# Side-chain changes in a minibinder against a DtxR family regulator

The target is a DtxR family transcriptional regulator from Calditrichota, possibly a single domain of it.

Target sequence: MDKQHLDHLLRSIWTAAEKDKHSIEAIQQEYKNADLDEGLKVLEDQGYIRRVGDTVEFTPLGHHAAEEIIRRYRLAERLFADLFDVSPTDYEYLACNFEHILSPEVTDSVCTFLGHPRVCPHNNPIPKGKCCVNYINDVEPLVQPLVNVPLGTRVKIVYMLPAHQKRWRKLHQLGVFPGNTLKVVQRKPSFVLEVGGTTLALDREICEGIFVKRLNDNTP

Starting binder: DNEEAEEIFRVIVRIFVIYSERFVRNGPDNESGRRRFLEFLDLILQLLDGLREYIEENGLDDEELIRRIFALARIARRLRREYARRRR

Folding the sequences together gives this model.
């Protein structure tokens, strides 16, 4: 079994674990290749995983390896989504091939070029790297979910998660789109936003999919 | 293998062409756009070096591909020097 297939399997185990699923059946759902049993044996022999009954868990070595691999993969997907108009199947194929040349330093360069994206095109989190540490050393990340922003803070929408795409047309009509500014007026019992002099009430679920950066009074 | 390396090179070329066209189309006349293009050229050079290392580490003997990698790297370096001087 080659390295590309093993990396894909590590990503599949990671993705299942993100959904709190650790069974071999759940991992097969993510991996979707016939050689799962062969791959698991190889990863176990290499000390990356261990089996606990009918479940798979990472060793510390495997967790570190999978985290780096998933980060490279998701940054590659983000890059392809931002530059190409390609289908999700093409993203997976291209990302799998591209991983071979993404050393940690090159991966950090891709991350910096893209503006330290927090999520991939499939709405999955992108693990942070060394290039992102400066943002973590601030009190809050540069780009963050709208729901984490303090009341009265003016923000600019950077992007919105695709999971709410059916609602995007209505949100756009209300002034909620990338590049526009808004202010959080209230969080409880519901989110109330001020957009261009208009007050909007939005569900928390919708606001969780809106990513923003704070507008600083000292910065134009 | 050699086929994977060539596919990776083709992807790098596509990235270079697409973003260079966006840079030209959106105008190189502002400092922010120029700086972003320089960052992009640095990224292209890093990707090409990564591919060269991949070829060497796997013992791939594809002289034509290596020559194309160096040719694109030379183009990227020339553009980087040009736009680093202009400041516009």
């Amino acid at each position: 079994m080659d390295k590309q297939h093993l990396d894909h399997l590590l990503r599949s185990i990671w993705t299942a674990a993100e959904k709190d699923k650790h069974s071999i059946e759940a991992i097969q759902q993510e991996y979707k290749n016939a050689d799962l049993d062969e791959g698991l044996k190889v990863l176990e022999d290499q000390g990356y995983i261990r089996r606990v009954g009918d479940t798979v868990e990472f060793t510390p070595l495997g967790h570190h390896a999978a985290e780096e691999i998933i980060r490279r993969y998701r940054l590659a997907e983000r890059l392809f989504a931002d530059l190409f108009d390609v289908s999700p199947t093409d993203y997976e194929y291209l990302a799998c091939n591209f991983e071979h040349i993404l050393s940690p330093e090159v991966t950090d360069s891709v991350c910096t070029f893209l503006g330290h994206p927090r999520v991939c095109p499939h709405n999955n989190p992108i693990p942070k790297g060394k290039c992102c540490v400066n943002y973590i050393n601030d009190v809050e990340p540069l780009v963050q979910p709208l729901v984490n922003v303090p009341l009265g803070t003016r923000v600019k929408i950077v992007y919105m998660l695709p999971a709410h795409q059916k609602r995007w047309r209505k949100l756009h009509q209300l002034g909620v789109f990338p590049g526009n500014t808004l202010k959080v007026v209230q969080r409880k019992p519901s989110f109330v936003l001020e957009v261009g002099g208009t007050t909007l009430a939005l569900d928390r679920e919708i606001c969780e999919g809106i990513f923003v950066k704070r507008l600083n009074d000292n910065t134009p | 293998d050699n086929e994977e390396a060539e596919e990776i090179f083709r992807v790098i070329v596509r990235i270079f062409v697409i973003y260079s066209e966006r840079f030209v189309r959106n105008g190189p006349d502002n400092e922010s756009g120029r700086r972003r293009f320089l960052e992009f050229l640095d990224l292209i050079l890093q990707l090409l070096d990564g591919l060269r290392e991949y070829i060497e580490e796997n013992g791939l003997d594809d002289e034509e591909l290596i020559r194309r990698i160096f040719a694109l790297a030379r183009i990227a370096r020339r553009l980087r020097r040009e736009y680093a001087r202009r400041r516009r």

All structures and binding effects described here are computed predictions, not measurements.

(1) The predicted affinity of the F40→M variant falls below that of its parent, the best design so far, which here is the starting binder. The change replaces an aromatic ring in the binder's second helix with a flexible chain. Neither design docks reliably, so contacts cannot explain the difference. F40 stays.

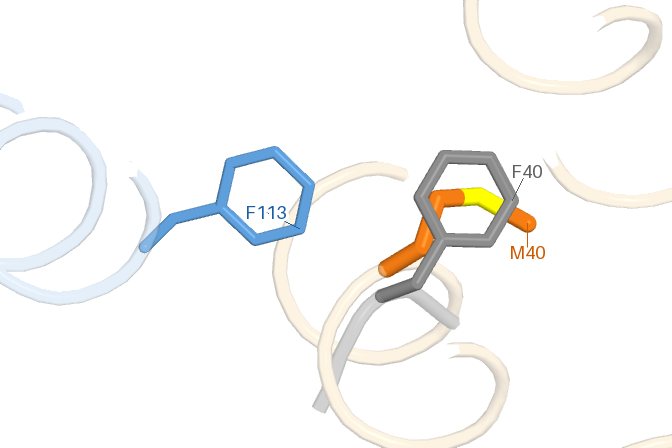
Binder F40→M near target F113, with the old binder laid onto the new pose, the old side chain in gray, the new one in orange and target residues in blue. The close-ups each come from a single predicted structure, whose polar contacts are dashed; the description keeps to bonds found in a majority of the models.

(2) Carrying F40→I, the binder is expected to bind less well than the parent. Isoleucine is hydrophobic too, but smaller and branched close to the backbone. Again there is no trustworthy pose to interpret, and phenylalanine is kept.

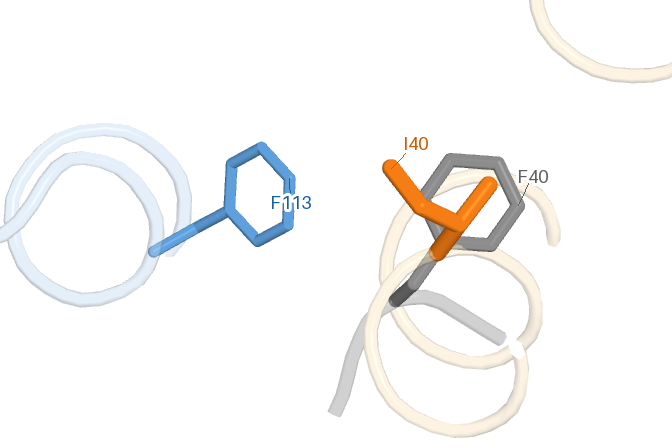
Binder F40→I near target F113.

(3) In the L47→F variant, the modelled interaction with the target is greatly strengthened. A well-defined complex now appears, with F47 of the second helix lying against target L79, F98, I101, V106 and V110. The broad ring probably fills this hydrophobic pocket more completely than leucine can, anchoring the binder in one orientation. This variant becomes the parent.

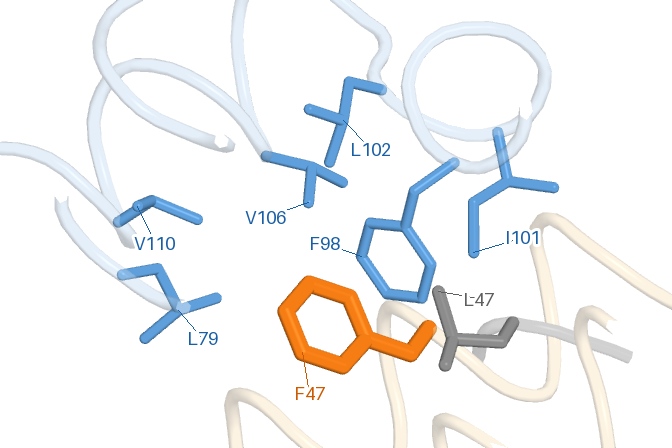
Binder L47→F among target L79, F98, I101, L102, V106 and V110.

(4) For R14→L, the predicted affinity drops sharply. In the parent, R14 of the first helix rests on target F84, a reminder that arginine has a hydrocarbon stem as well as a charge. With leucine, the complex loses its definition. The shorter, forked side chain may fit poorly against the ring, and the change is discarded.

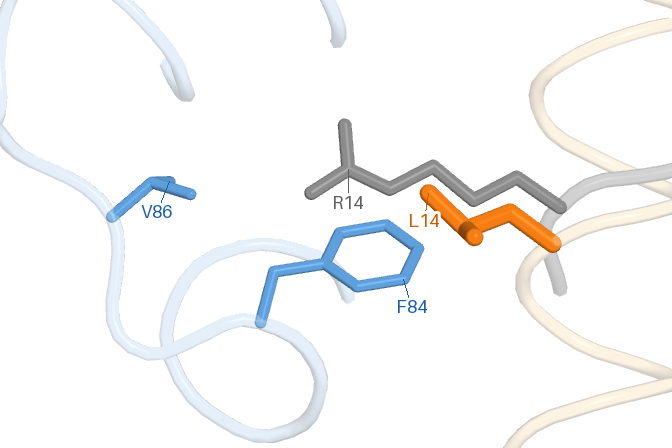
Binder R14→L beside target F84 and V86.

(5) When R14→I is applied, binding should weaken greatly. The parent's contact with target F84 again gives way to an uncertain pose. Two branched replacements now behave alike, suggesting that hydrophobicity alone is insufficient here and that reach or flexibility matters. The parent stands.

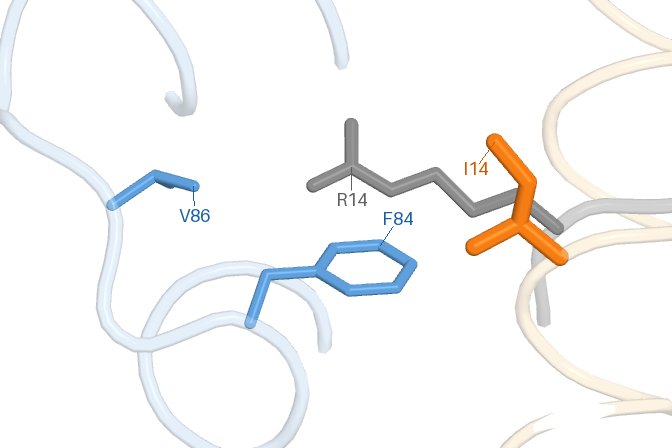
Binder R14→I beside target F84 and V86.

(6) The combination E4→Q + V11→A + R14→M + R22→Y brings a large predicted gain. All four changes lie in the first helix. Binder Q4 hydrogen-bonds to target Q4 and N97, where glutamate had no lasting contact. A11 keeps valine's contacts with target F80 and F98 but gives up F84, on which M14 rests as arginine did. Y22 trades arginine's hydrogen bond to the target L83 backbone for one to the R214 backbone, and packs against target L142 and K213.

Binder I15 also gains target F80 and F98, and binder Y19 gains L83. The small alanine may let the helix settle closer, while methionine offers arginine's unbranched reach without its charge. No single change can be credited, and all four pass into the new parent.

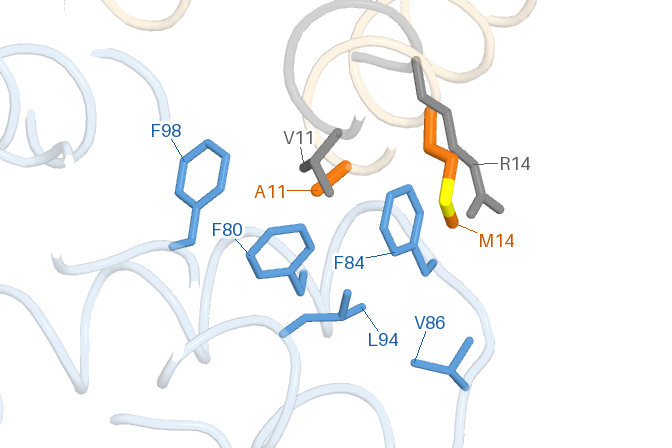
Binder V11→A and R14→M against target F80, F84, V86, L94 and F98.

(7) The computed affinity of the N30→E variant comes out far behind the parent's. Neither side chain at this binder loop position holds a steady contact with the target, yet binder Y19 loses target L83 and binder Y22 loses K213. An altered loop shape could be responsible, but the contacts do not establish a cause. N30 is retained.

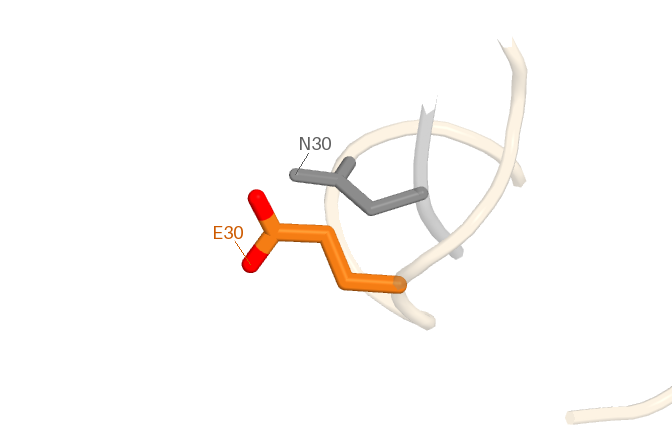
Binder N30→E, with no target residue close enough to be drawn.

(8) With I18→E + G27→Y + F47→I + Y54→E, the binder is predicted to bind far more weakly, and no dependable pose remains. In the parent, I18 packs on target F84, the backbone of loop residue G27 hydrogen-bonds to target N216, F47 fills its pocket and Y54 lies on target H100. The variant puts charges at two packing sites, restricts a flexible loop position and shrinks the anchor. Any of these could contribute, and none is kept.

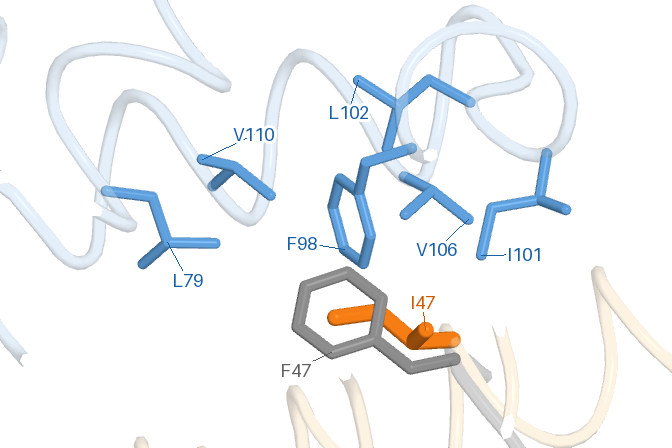
Binder F47→I among target L79, F98, I101, L102, V106 and V110.

(9) In the I12→F variant, the predicted interaction is much weakened. I12 of the first helix packs against target F98, whereas the phenylalanine variant finds no reliable placement. A ring probably crowds this spot at the edge of the pocket that F47 already occupies. I12 remains.

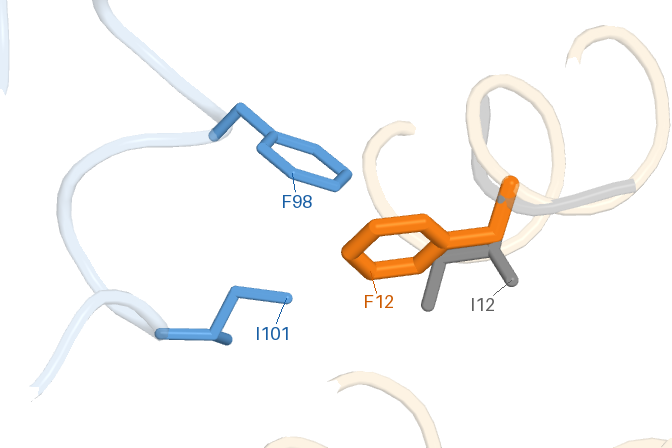
Binder I12→F near target F98 and I101, with the variant laid onto the parent's pose.

(10) For I18→V + N26→F + R36→K + F47→I, modelled affinity is far lower and the pose becomes uncertain. The parent uses I18 against target F84, N26 against L215 and the N216 backbone, and R36 against V139 and the E140 backbone. F47→I recurs from variant 8, making loss of the anchoring ring a plausible shared cause, although neither variant isolates it. The set is dropped.

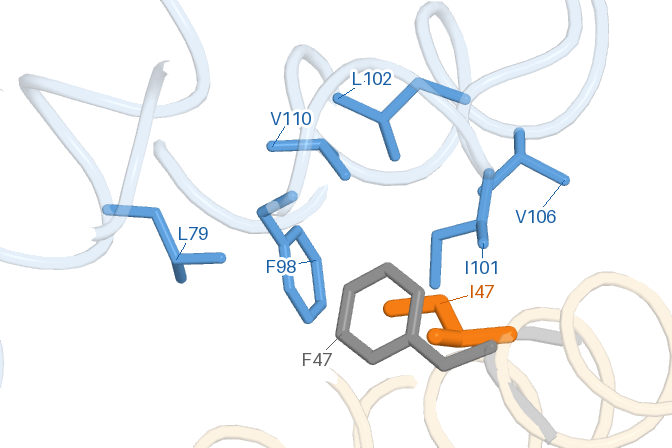
Binder F47→I at target L79, F98, I101, L102, V106 and V110, with the variant laid onto the parent's pose.

(11) When Y19→G + N26→H + F40→L + L51→F is applied, binding is expected to weaken greatly. Glycine gives up Y19's packing on target L83, F113 and L142. H26 only grazes target L215 and N216, where asparagine packed and made a backbone hydrogen bond. L40 still meets target F113 and F51 still meets I101, which binder I12 and Y54 now reach too. Removing the tyrosine, with glycine's added cost to helix stability, is a likely but unproven cause. The parent is unchanged.

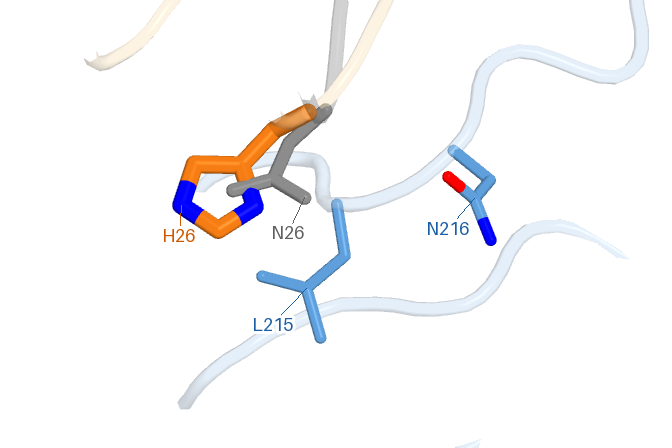
Binder N26→H beside target L215 and N216.

(12) The change L43→N leads to a large predicted loss. L43, one helical turn from the F47 anchor, packs on target S109, V110 and F113. With asparagine the binder has no settled pose, probably because a polar amide gives up water on burial and finds too few hydrogen-bond partners in return. Leucine is kept.

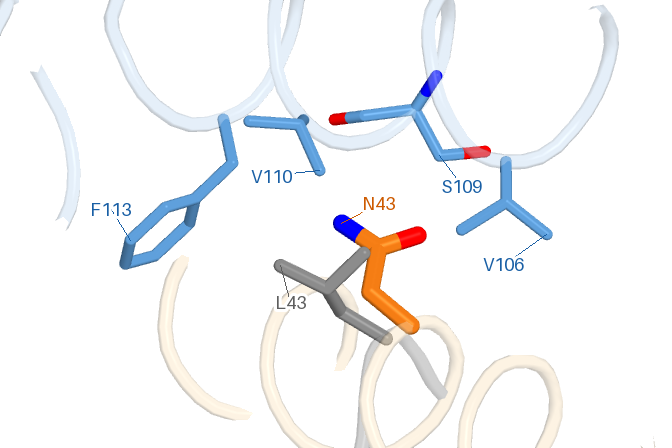
Binder L43→N near target V106, S109, V110 and F113, with the variant laid onto the parent's pose.

(13) Set against the parent, the L51→Y variant falls far behind in predicted affinity. L51, a turn to the other side of the anchor, rests on target I101, and tyrosine leaves the docking unresolved. Phenylalanine kept this contact in variant 11, though that design also fared poorly, so both ring size and the hydroxyl may matter. L51 stays.

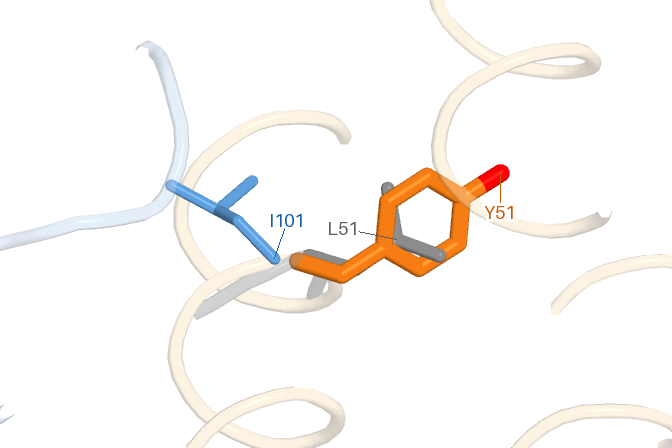
Binder L51→Y near target I101, with the variant laid onto the parent's pose.

(14) Carrying R36→W, the binder is predicted to bind far less well. R36 of the second helix packs on target V139 and hydrogen-bonds to the E140 backbone. Tryptophan instead meets target F113, P178 and the V158 backbone, and the whole binder shifts. Binder I18 and Y19 find new partners, but I15 loses target F98, and Y19 loses F113 and L142. The new contacts apparently do not repay the displacement, and R36 is retained.

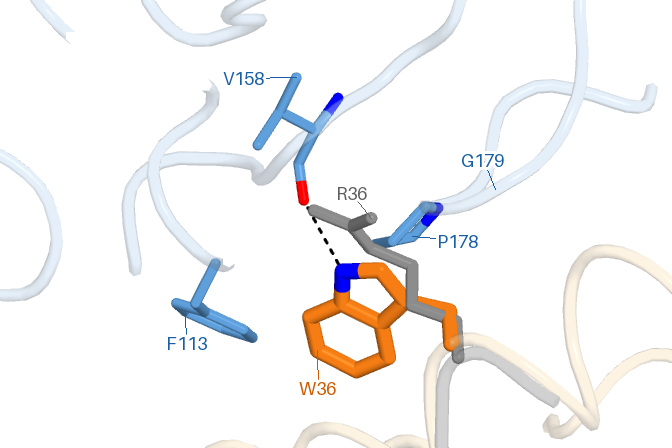
Binder R36→W near target F113, V158, P178 and G179, with the old binder laid onto the new pose.

(15) In the E39→F variant, the computed interaction is strengthened. Glutamate at this second-helix position only brushes target V139, whereas phenylalanine lies across target S109, T112 and F113. Binder Y54 also gains target I101. The ring seems to extend the hydrophobic face formed by F40 and L43 onto underused surface. This variant becomes the parent.

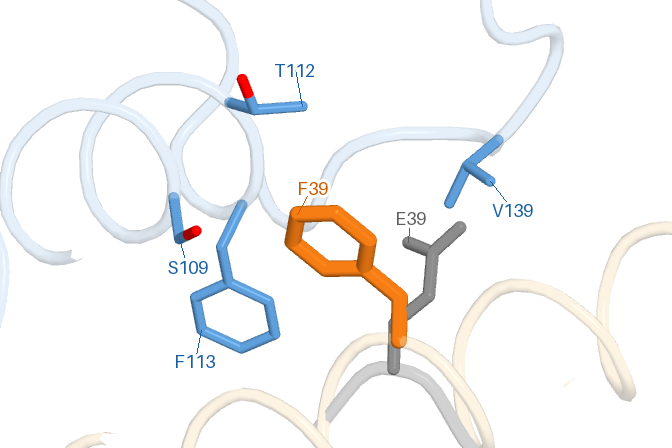
Binder E39→F against target S109, T112, F113 and V139.

(16) For N26→L, predicted affinity rises. At the end of the first helix, asparagine packs on target L215 and hydrogen-bonds to the N216 backbone, while leucine packs on R214 and N216. Binder Y19 gains hydrogen bonds to target K213 and the L83 backbone, and binder F23 takes up the F113 contact that Y19 loses. Binder I15 loses target F98, and F47 loses L79. The benefit may come from this resettling as much as from leucine itself. The change is kept.

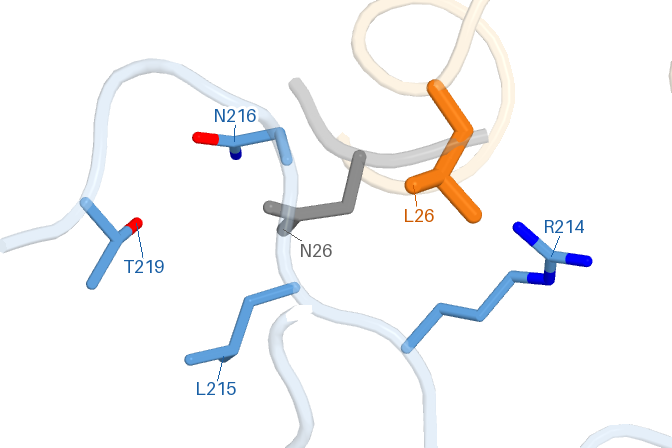
Binder N26→L beside target R214, L215, N216 and T219.

The best design overall is variant 16, which carries E4→Q + V11→A + R14→M + R22→Y + N26→L + E39→F + L47→F. It has a confidently modelled interface and is predicted to bind far better than the starting binder.

Final binder: DNEQAEEIFRAIVMIFVIYSEYFVRLGPDNESGRRRFLFFLDLILQFLDGLREYIEENGLDDEELIRRIFALARIARRLRREYARRRR

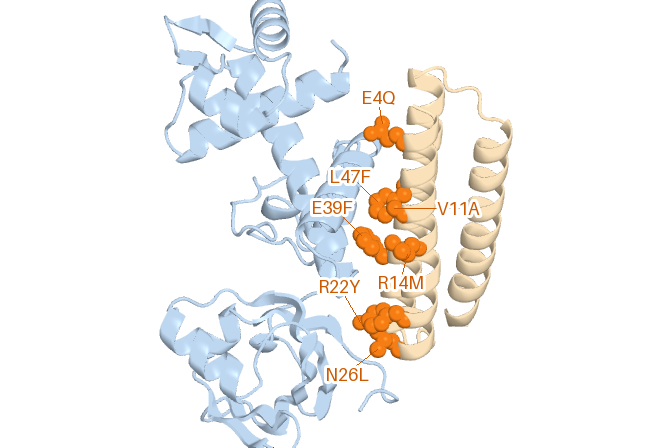
The final complex, with the target in pale blue, the binder in pale orange and the side chains that differ from the start as orange spheres.

The predictions favor two binder helices presenting a continuous hydrophobic face. Its anchor is phenylalanine at 47, set among target F98, I101, L102, V106 and V110 and flanked by aliphatic I12, L43 and L51. Binder F39 and F40 join L43 around target F113. On the first helix, small A11, unbranched M14, I15 and I18 cover the patch formed by target F80 and F84. Binder Y19 and Y22 combine packing with hydrogen bonds around target L83, L142, K213 and R214, with L26 alongside. Polar residues secure the edges: binder Q4 and E7 hydrogen-bond to target N97, and R35 and R36 form salt bridges with target D138 and E140.

The predictions disfavor branched replacements at 14, a polar residue at 43, added aromatic bulk at 12, 36 or 51, smaller side chains at 40 or 47, and glutamate at loop position 30.